# Mutating a nanobody against a HAD-superfamily hydrolase

The starting design is a nanobody, numbered here sequentially along its chain: QVQLVESGGGLVQPGGSLRLSCAASGFDLRDAVMSWVRQAPGEGFEWVSSISIRGRTLDGDSAKGRFTTSRDDAKNTLYLQMSNLQPEDTGVYYCATIVVSEDYELTQSWGQGTQVTVSS

Its target is a HAD-superfamily hydrolase (subfamily IA, variant 3) from Candidatus Giovannonibacteria, possibly a single domain of it: MIKTILLDAGGVLYLNNGGKGYVNPPLLRFIQKNQDRYIFGVISMTQYDLENILAQDNIRQLFDIVLTTGKENLDKTNPEIYQLALKQLHSSAEEAIFIDNYEEYVQVAEKAGIKSILYTTFEKLESRLRALGINV

Predicted complex (target, then binder):
Amino acid sequence: MIKTILLDAGGVLYLNNGGKGYVNPPLLRFIQKNQDRYIFGVISMTQYDLENILAQDNIRQLFDIVLTTGKENLDKTNPEIYQLALKQLHSSAEEAIFIDNYEEYVQVAEKAGIKSILYTTFEKLESRLRALGINV
Amino acid sequence: QVQLVESGGGLVQPGGSLRLSCAASGFDLRDAVMSWVRQAPGEGFEWVSSISIRGRTLDGDSAKGRFTTSRDDAKNTLYLQMSNLQPEDTGVYYCATIVVSEDYELTQSWGQGTQVTVSS
Repeated sequence: MIKTILLDAGGVLYLNNGGKGYVNPPLLRFIQKNQDRYIFGVISMTQYDLENILAQDNIRQLFDIVLTTGKENLDKTNPEIYQLALKQLHSSAEEAIFIDNYEEYVQVAEKAGIKSILYTTFEKLESRLRALGINV
Repeated sequence: QVQLVESGGGLVQPGGSLRLSCAASGFDLRDAVMSWVRQAPGEGFEWVSSISIRGRTLDGDSAKGRFTTSRDDAKNTLYLQMSNLQPEDTGVYYCATIVVSEDYELTQSWGQGTQVTVSS
């Protein structure tokens, strides 16, 4: 049974149209409606203070953890970052999914034992979540 | 229309306590995830604590063990009970929420903030 949903920030939680990024509205709505059902976390490659960015956008409260990989020895090409996230959330790989818009990171998370979804559109994500028994 | 009004800030000595209030109007607090966010002078925003629609609280690192978020459904009011305050807790405290409509329109609501000053 899935209890933990891990998300990329850029290209998933934040979208852009060639300019300033903005919060992905249908994904945000899904997260907000499901706050009491799932644990949400963010894994991002940014060196910026993502905690502050999320607080400024008034969405930090939606996530139990925010992992940034600005440190050189753990990034999304290293399966250990996914195991770290699971450990901090007290979740097993079987209870988690990972969503990222970059195919390489999806494949690494899959090899780490986490069901993973390549993000393209919310409609496609929604279909995949329903197939996993996640209420959308 | 949605309004959030904070109160209860003030000057307190290190180690002291304050209770902040956020009176909400124009919506039911139980229909949104509500949060406390603070901003120290010259700094960015820091998420402090939140309460989910079903009443689950989640605390930021600075709040763990010292601050308690709650709400009074009858008064449509959010609270932050702060204890063991330190100078680092000085700042403007806001209650805030973000709502996504069925048409996927994002609306952020922030109060005006209430000043908390911790000094010896």

All structures and binding effects described here are inferred by computation, not observed in experiments.

The nanobody sits on a mostly helical surface. Its CDR3 lies across the target's Pro25, Pro26, Leu28 and Arg29 and reaches Asp57 and Asn58, while CDR2 meets the target's Gln35, Asp36 and Asp64. CDR1 and the framework residues Phe45 and Trp47 cover parts of the target's stretch from Asn52 to Leu62.

Each mutant is compared with the parent sequence, the best design up to that point. All mutations are in the nanobody.

## 1. Ser50→Thr/Tyr104→Phe

Ser50→Thr/Tyr104→Phe gives a large predicted loss. In the parent, Ser50 of CDR2 rests against the target's Gln61, and Tyr104 of CDR3 covers its Pro25, Pro26 and Arg29. The mutant cannot be placed reliably on the target. An added methyl at 50 or a missing hydroxyl at 104 could be responsible, but the pair cannot be separated.

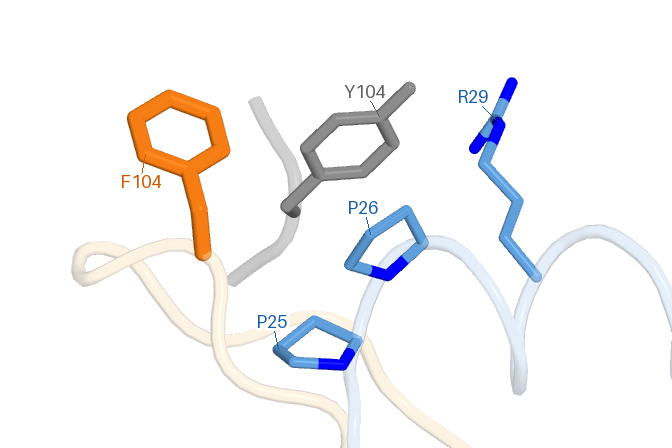
Tyr104→Phe overlaid on the parent's pose, with the old side chain gray, the new one orange, and the target's Pro25, Pro26 and Arg29 blue. These views use one predicted model apiece and draw its polar contacts as dashes; the text goes by what most predictions agree on, which may be fewer bonds.

## 2. Asp28→Thr

With Asp28→Thr in CDR1, the predicted loss is large. Asp28 has no consistent contact with the target, yet the mutant's binding mode becomes uncertain. The contacts do not explain this, though the aspartate might help shape its loop.

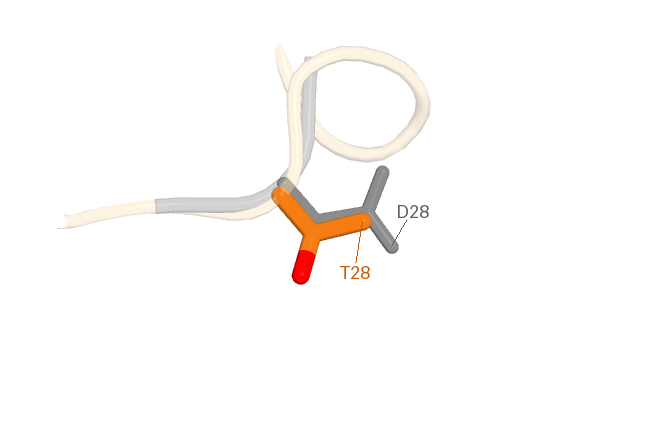
Asp28→Thr overlaid on the parent's pose, with no target residue near enough to draw.

## 3. Ser52→Leu

Ser52→Leu in CDR2 produces a steep predicted loss. Serine hydrogen-bonds to the target's Asp36, and with leucine no dependable complex emerges. Leucine's side chain cannot donate that bond and would put hydrocarbon bulk beside a carboxylate, which plausibly accounts for the result.

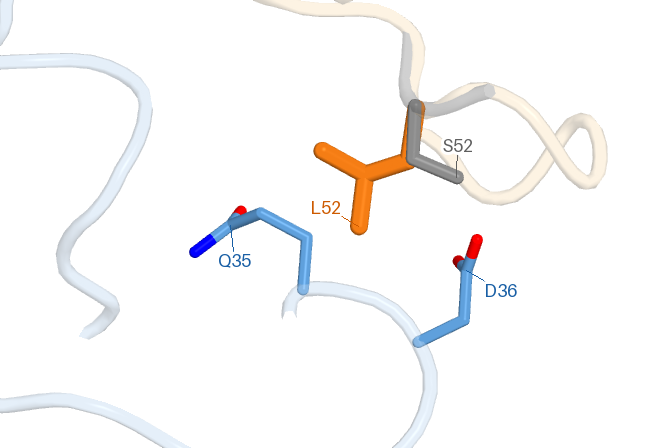
Ser52→Leu overlaid on the parent's pose, beside the target's Gln35 and Asp36.

## 4. Val100→Asn

A large predicted loss follows Val100→Asn in CDR3. Valine nestles among the target's Pro25, Leu28 and Arg29, with its backbone hydrogen-bonded to Arg29. The mutant's placement is unreliable. Proline, leucine and the stem of arginine offer a nonpolar surface, where an amide would probably give up water without finding good partners.

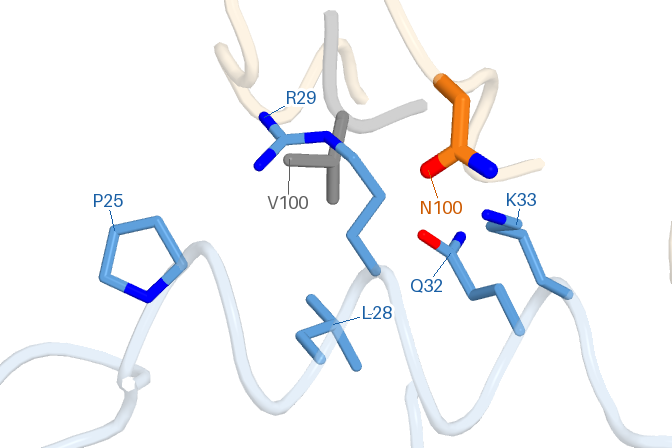
Val100→Asn with the target's Pro25, Leu28, Arg29, Gln32 and Lys33.

## 5. Ala96→Arg/Ser101→Leu

The CDR3 pair Ala96→Arg/Ser101→Leu brings a large predicted loss. Ala96 only grazes the target's Asn58, while Ser101 bonds to its Arg29 through the backbone. The mutant has no well-defined position on the target. Arginine may be too long for its site, or leucine may disturb the loop, and either could be enough.

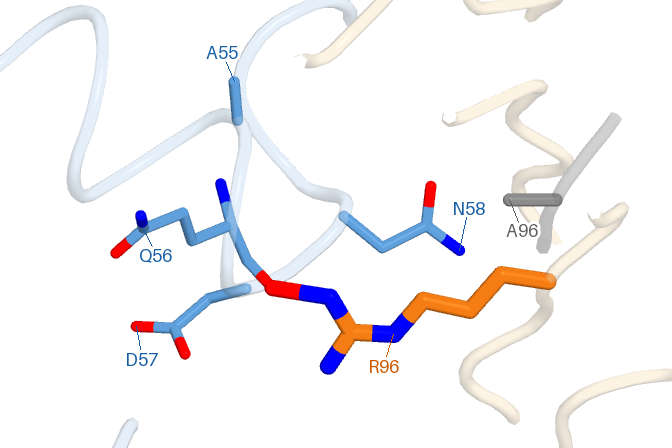
Ala96→Arg near the target's Ala55, Gln56, Asp57 and Asn58.

## 6. Ser50→Phe/Ser52→Thr

For Ser50→Phe/Ser52→Thr, the result is a heavy predicted loss. These CDR2 serines meet the target's Gln61 and Asp36, respectively, and the mutant yields no trustworthy arrangement. Threonine keeps a hydroxyl but adds a branch, and phenylalanine adds a whole ring. Crowding would fit this and the earlier changes at both positions, although position 50 is never changed alone.

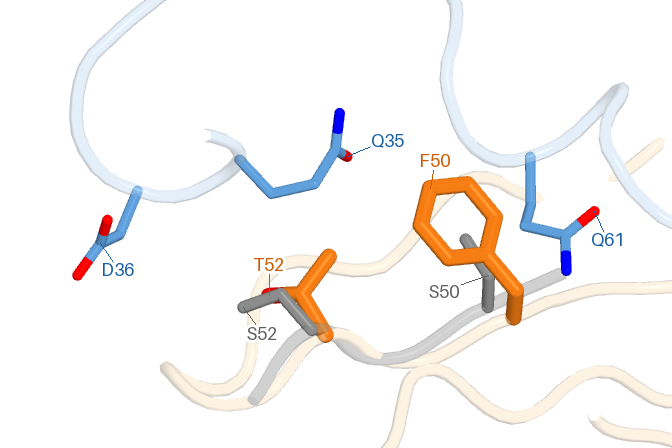
Ser50→Phe/Ser52→Thr with the target's Gln35, Asp36 and Gln61.

## 7. Ser35→Ala

Ser35→Ala in CDR1 gives a clear predicted gain. Serine hydrogen-bonds to the target's Asn58 and lies against its Gln61, whereas alanine keeps only the Gln61 contact. Elsewhere, the nanobody's Ile98 now meets the target's Asn58, and its Leu106 reaches the target's Val23.

Burying a hydroxyl means stripping away its water, and here the hydrogen bond may not repay that cost. This mutant becomes the parent sequence.

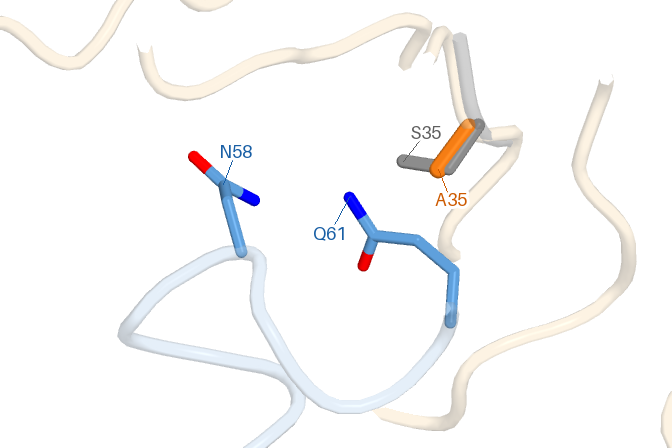
Ser35→Ala with the target's Asn58 and Gln61.

## 8. Glu102→Tyr

Glu102→Tyr in CDR3 leads to a large predicted loss. Glutamate lies against the target's Arg29, and with tyrosine the docking becomes uncertain. Although no salt bridge is modelled, a negative charge probably suits the neighborhood of the target's Arg29 and Lys33 better than a bulky neutral ring.

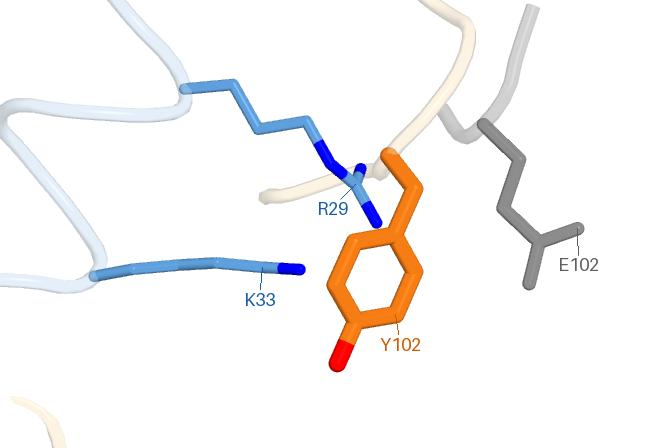
Glu102→Tyr overlaid on the parent's pose, beside the target's Arg29 and Lys33.

## 9. Gln108→Trp

The predicted loss from Gln108→Trp in CDR3 is large. In the current parent, glutamine hydrogen-bonds to the target's Asn58 and to the backbone of its Gln56 and Asp57, while also resting against Asp57. The mutant finds no convincing fit. A rigid indole is probably too big for this polar site and cannot reproduce the amide's bonding.

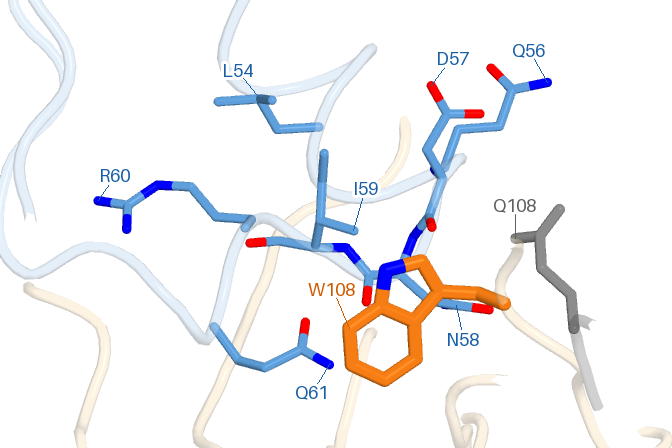
Gln108→Trp with the target's Leu54 and its stretch from Gln56 to Gln61.

## 10. Ser109→His

Ser109→His in CDR3 leaves predicted binding essentially unchanged. Both side chains merely brush the target's Asn58, so the ring seems to find neither a useful partner nor an obstacle. The parent keeps serine.

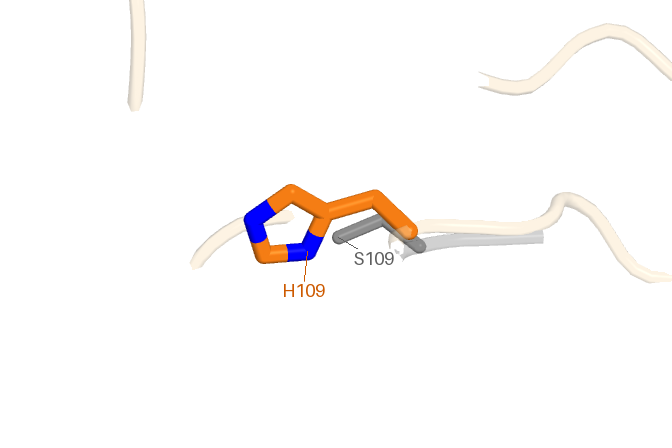
Ser109→His, with no target residue close enough to show.

## 11. Ser101→Asp/Gln108→Asn

Together, Ser101→Asp/Gln108→Asn in CDR3 yield a predicted gain. Asp101 preserves serine's backbone hydrogen bond to the target's Arg29. Asn108 retains glutamine's bond to the target's Asn58 but, in this model, gives up the contacts with Gln56 and Asp57.

The new negative charge may complement Arg29, and the shorter amide may sit more comfortably beside Asn58. Neither mutation can be credited alone, and both enter the parent sequence.

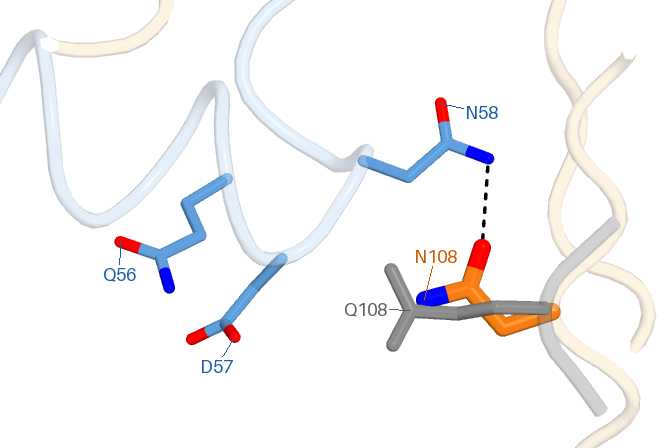
Gln108→Asn with the target's Gln56, Asp57 and Asn58.

## 12. Leu58→Tyr/Leu106→Ala

A distinct predicted gain comes with Leu58→Tyr/Leu106→Ala. In CDR2, Leu58 touches the target's Asp64, whereas Tyr58 lies against its Gln35 and hydrogen-bonds to both the Gln35 backbone and Asp36. In CDR3, Ala106 gives up leucine's contacts with the target's Pro25 and Leu28.

Neighbors adjust too. The nanobody's Val33 shifts from the target's Gln35 to Gln32, which the nanobody's Ile53 also now touches. At the target's Asp36, the nanobody's Arg56 gains a contact while its Arg54 loses close contact and a backbone bond.

Tyrosine's ring and hydroxyl plausibly suit this polar patch better than leucine does, but the gain belongs to the pair. Both are carried forward.

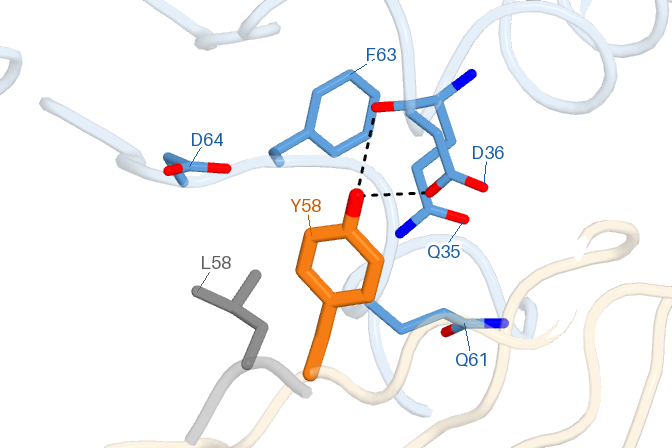
Leu58→Tyr with the target's Gln35, Asp36, Gln61, Phe63 and Asp64.

## 13. Ala35→Gly

Ala35→Gly in CDR1 makes no appreciable difference to predicted binding. Alanine's contact with the target's Gln61 disappears, and glycine forms no lasting replacement. The methyl therefore seems to contribute little, suggesting that alanine's earlier advantage came from removing the hydroxyl. Alanine stays in the parent.

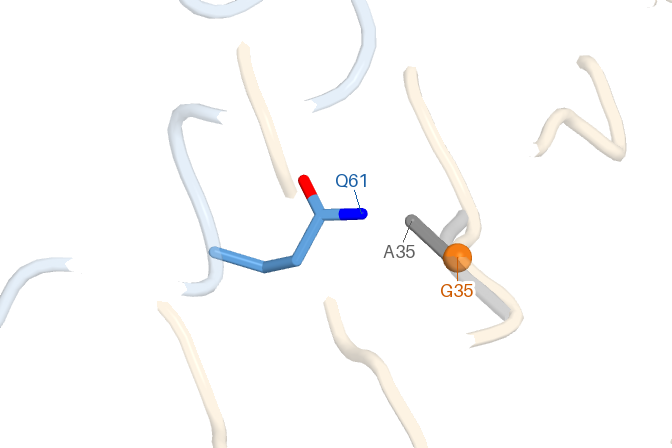
Ala35→Gly beside the target's Gln61.

## 14. Ala35→Ser

The reversion Ala35→Ser causes a large predicted loss. Where alanine simply touches the target's Gln61, serine now hydrogen-bonds to it, and the nanobody's Asn108 picks up contact with the target's Asp57. These additions do not explain the loss. Taken with the alanine and glycine results, it suggests that a hydroxyl is costly here even when it finds a partner.

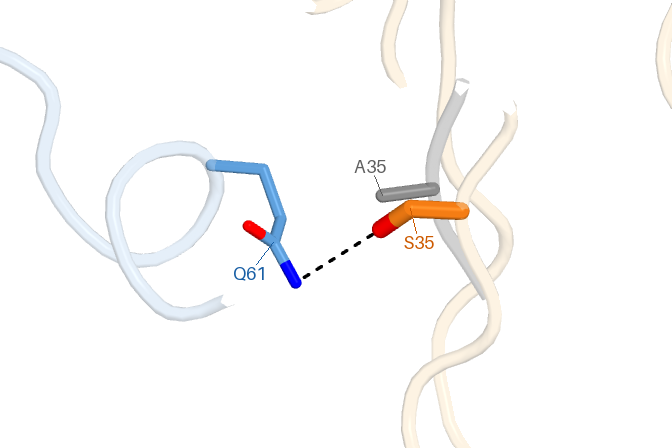
Ala35→Ser beside the target's Gln61.

## 15. Ile53→Val/Thr97→Gly

Ile53→Val/Thr97→Gly results in a large predicted loss. Ile53 of CDR2 leans on the target's Gln32, while Thr97 of CDR3 only skims its Asn58. The mutant's orientation on the target is unresolved. Valine may fall short of Gln32, or glycine may loosen the base of CDR3, and their effects cannot be told apart.

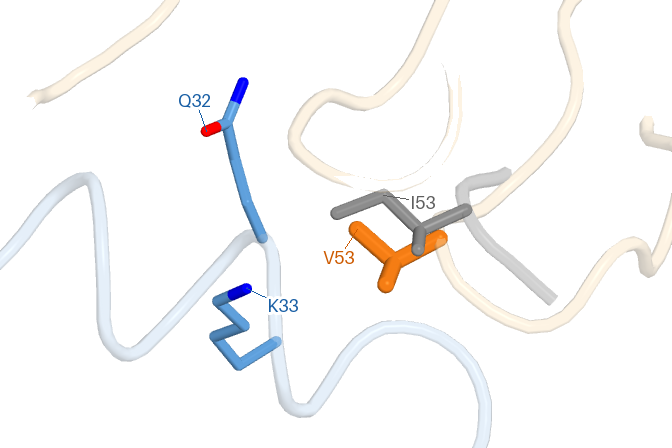
Ile53→Val with the target's Gln32 and Lys33.

## The best design and what the target favors

The best design is mutant 12, which carries Ser35→Ala/Leu58→Tyr/Ser101→Asp/Leu106→Ala/Gln108→Asn. It shows a large predicted gain over the start, with a confidently modelled interface.

Its sequence is: QVQLVESGGGLVQPGGSLRLSCAASGFDLRDAVMAWVRQAPGEGFEWVSSISIRGRTYDGDSAKGRFTTSRDDAKNTLYLQMSNLQPEDTGVYYCATIVVDEDYEATNSWGQGTQVTVSS

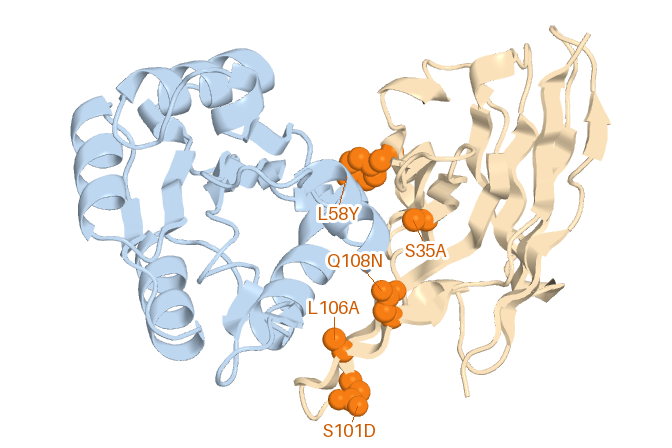
The final complex, with the target pale blue, the nanobody pale orange, and side chains that differ from the start as orange spheres.

Around the target's Pro25, Pro26, Leu28 and Arg29, the predictions favor nonpolar cover from the nanobody's Val100, accompanied by Ile98 and Tyr104. Acidic residues at nanobody positions 101 and 102 appear to suit the nearby positive charge, while a large side chain at 106 is dispensable, at least alongside Tyr58.

At the target's Gln35 and Asp36, the favored partners are hydroxyl donors, the nanobody's small Ser52 and longer Tyr58, with Val33 and Ile53 against the target's Gln32 nearby. The target's Asn58 suits an amide at nanobody position 108, and its Gln61 suits alanine or glycine at 35 and probably a small residue at 50. The framework's Phe45, Trp47 and Trp110 supply aromatic contacts that no mutant tests.

The predictions argue against serine at nanobody position 35, asparagine at 100, and bulky replacements at 52, 102 or 108. They also favor keeping the nanobody's Asp28, despite its lack of steady contact with the target.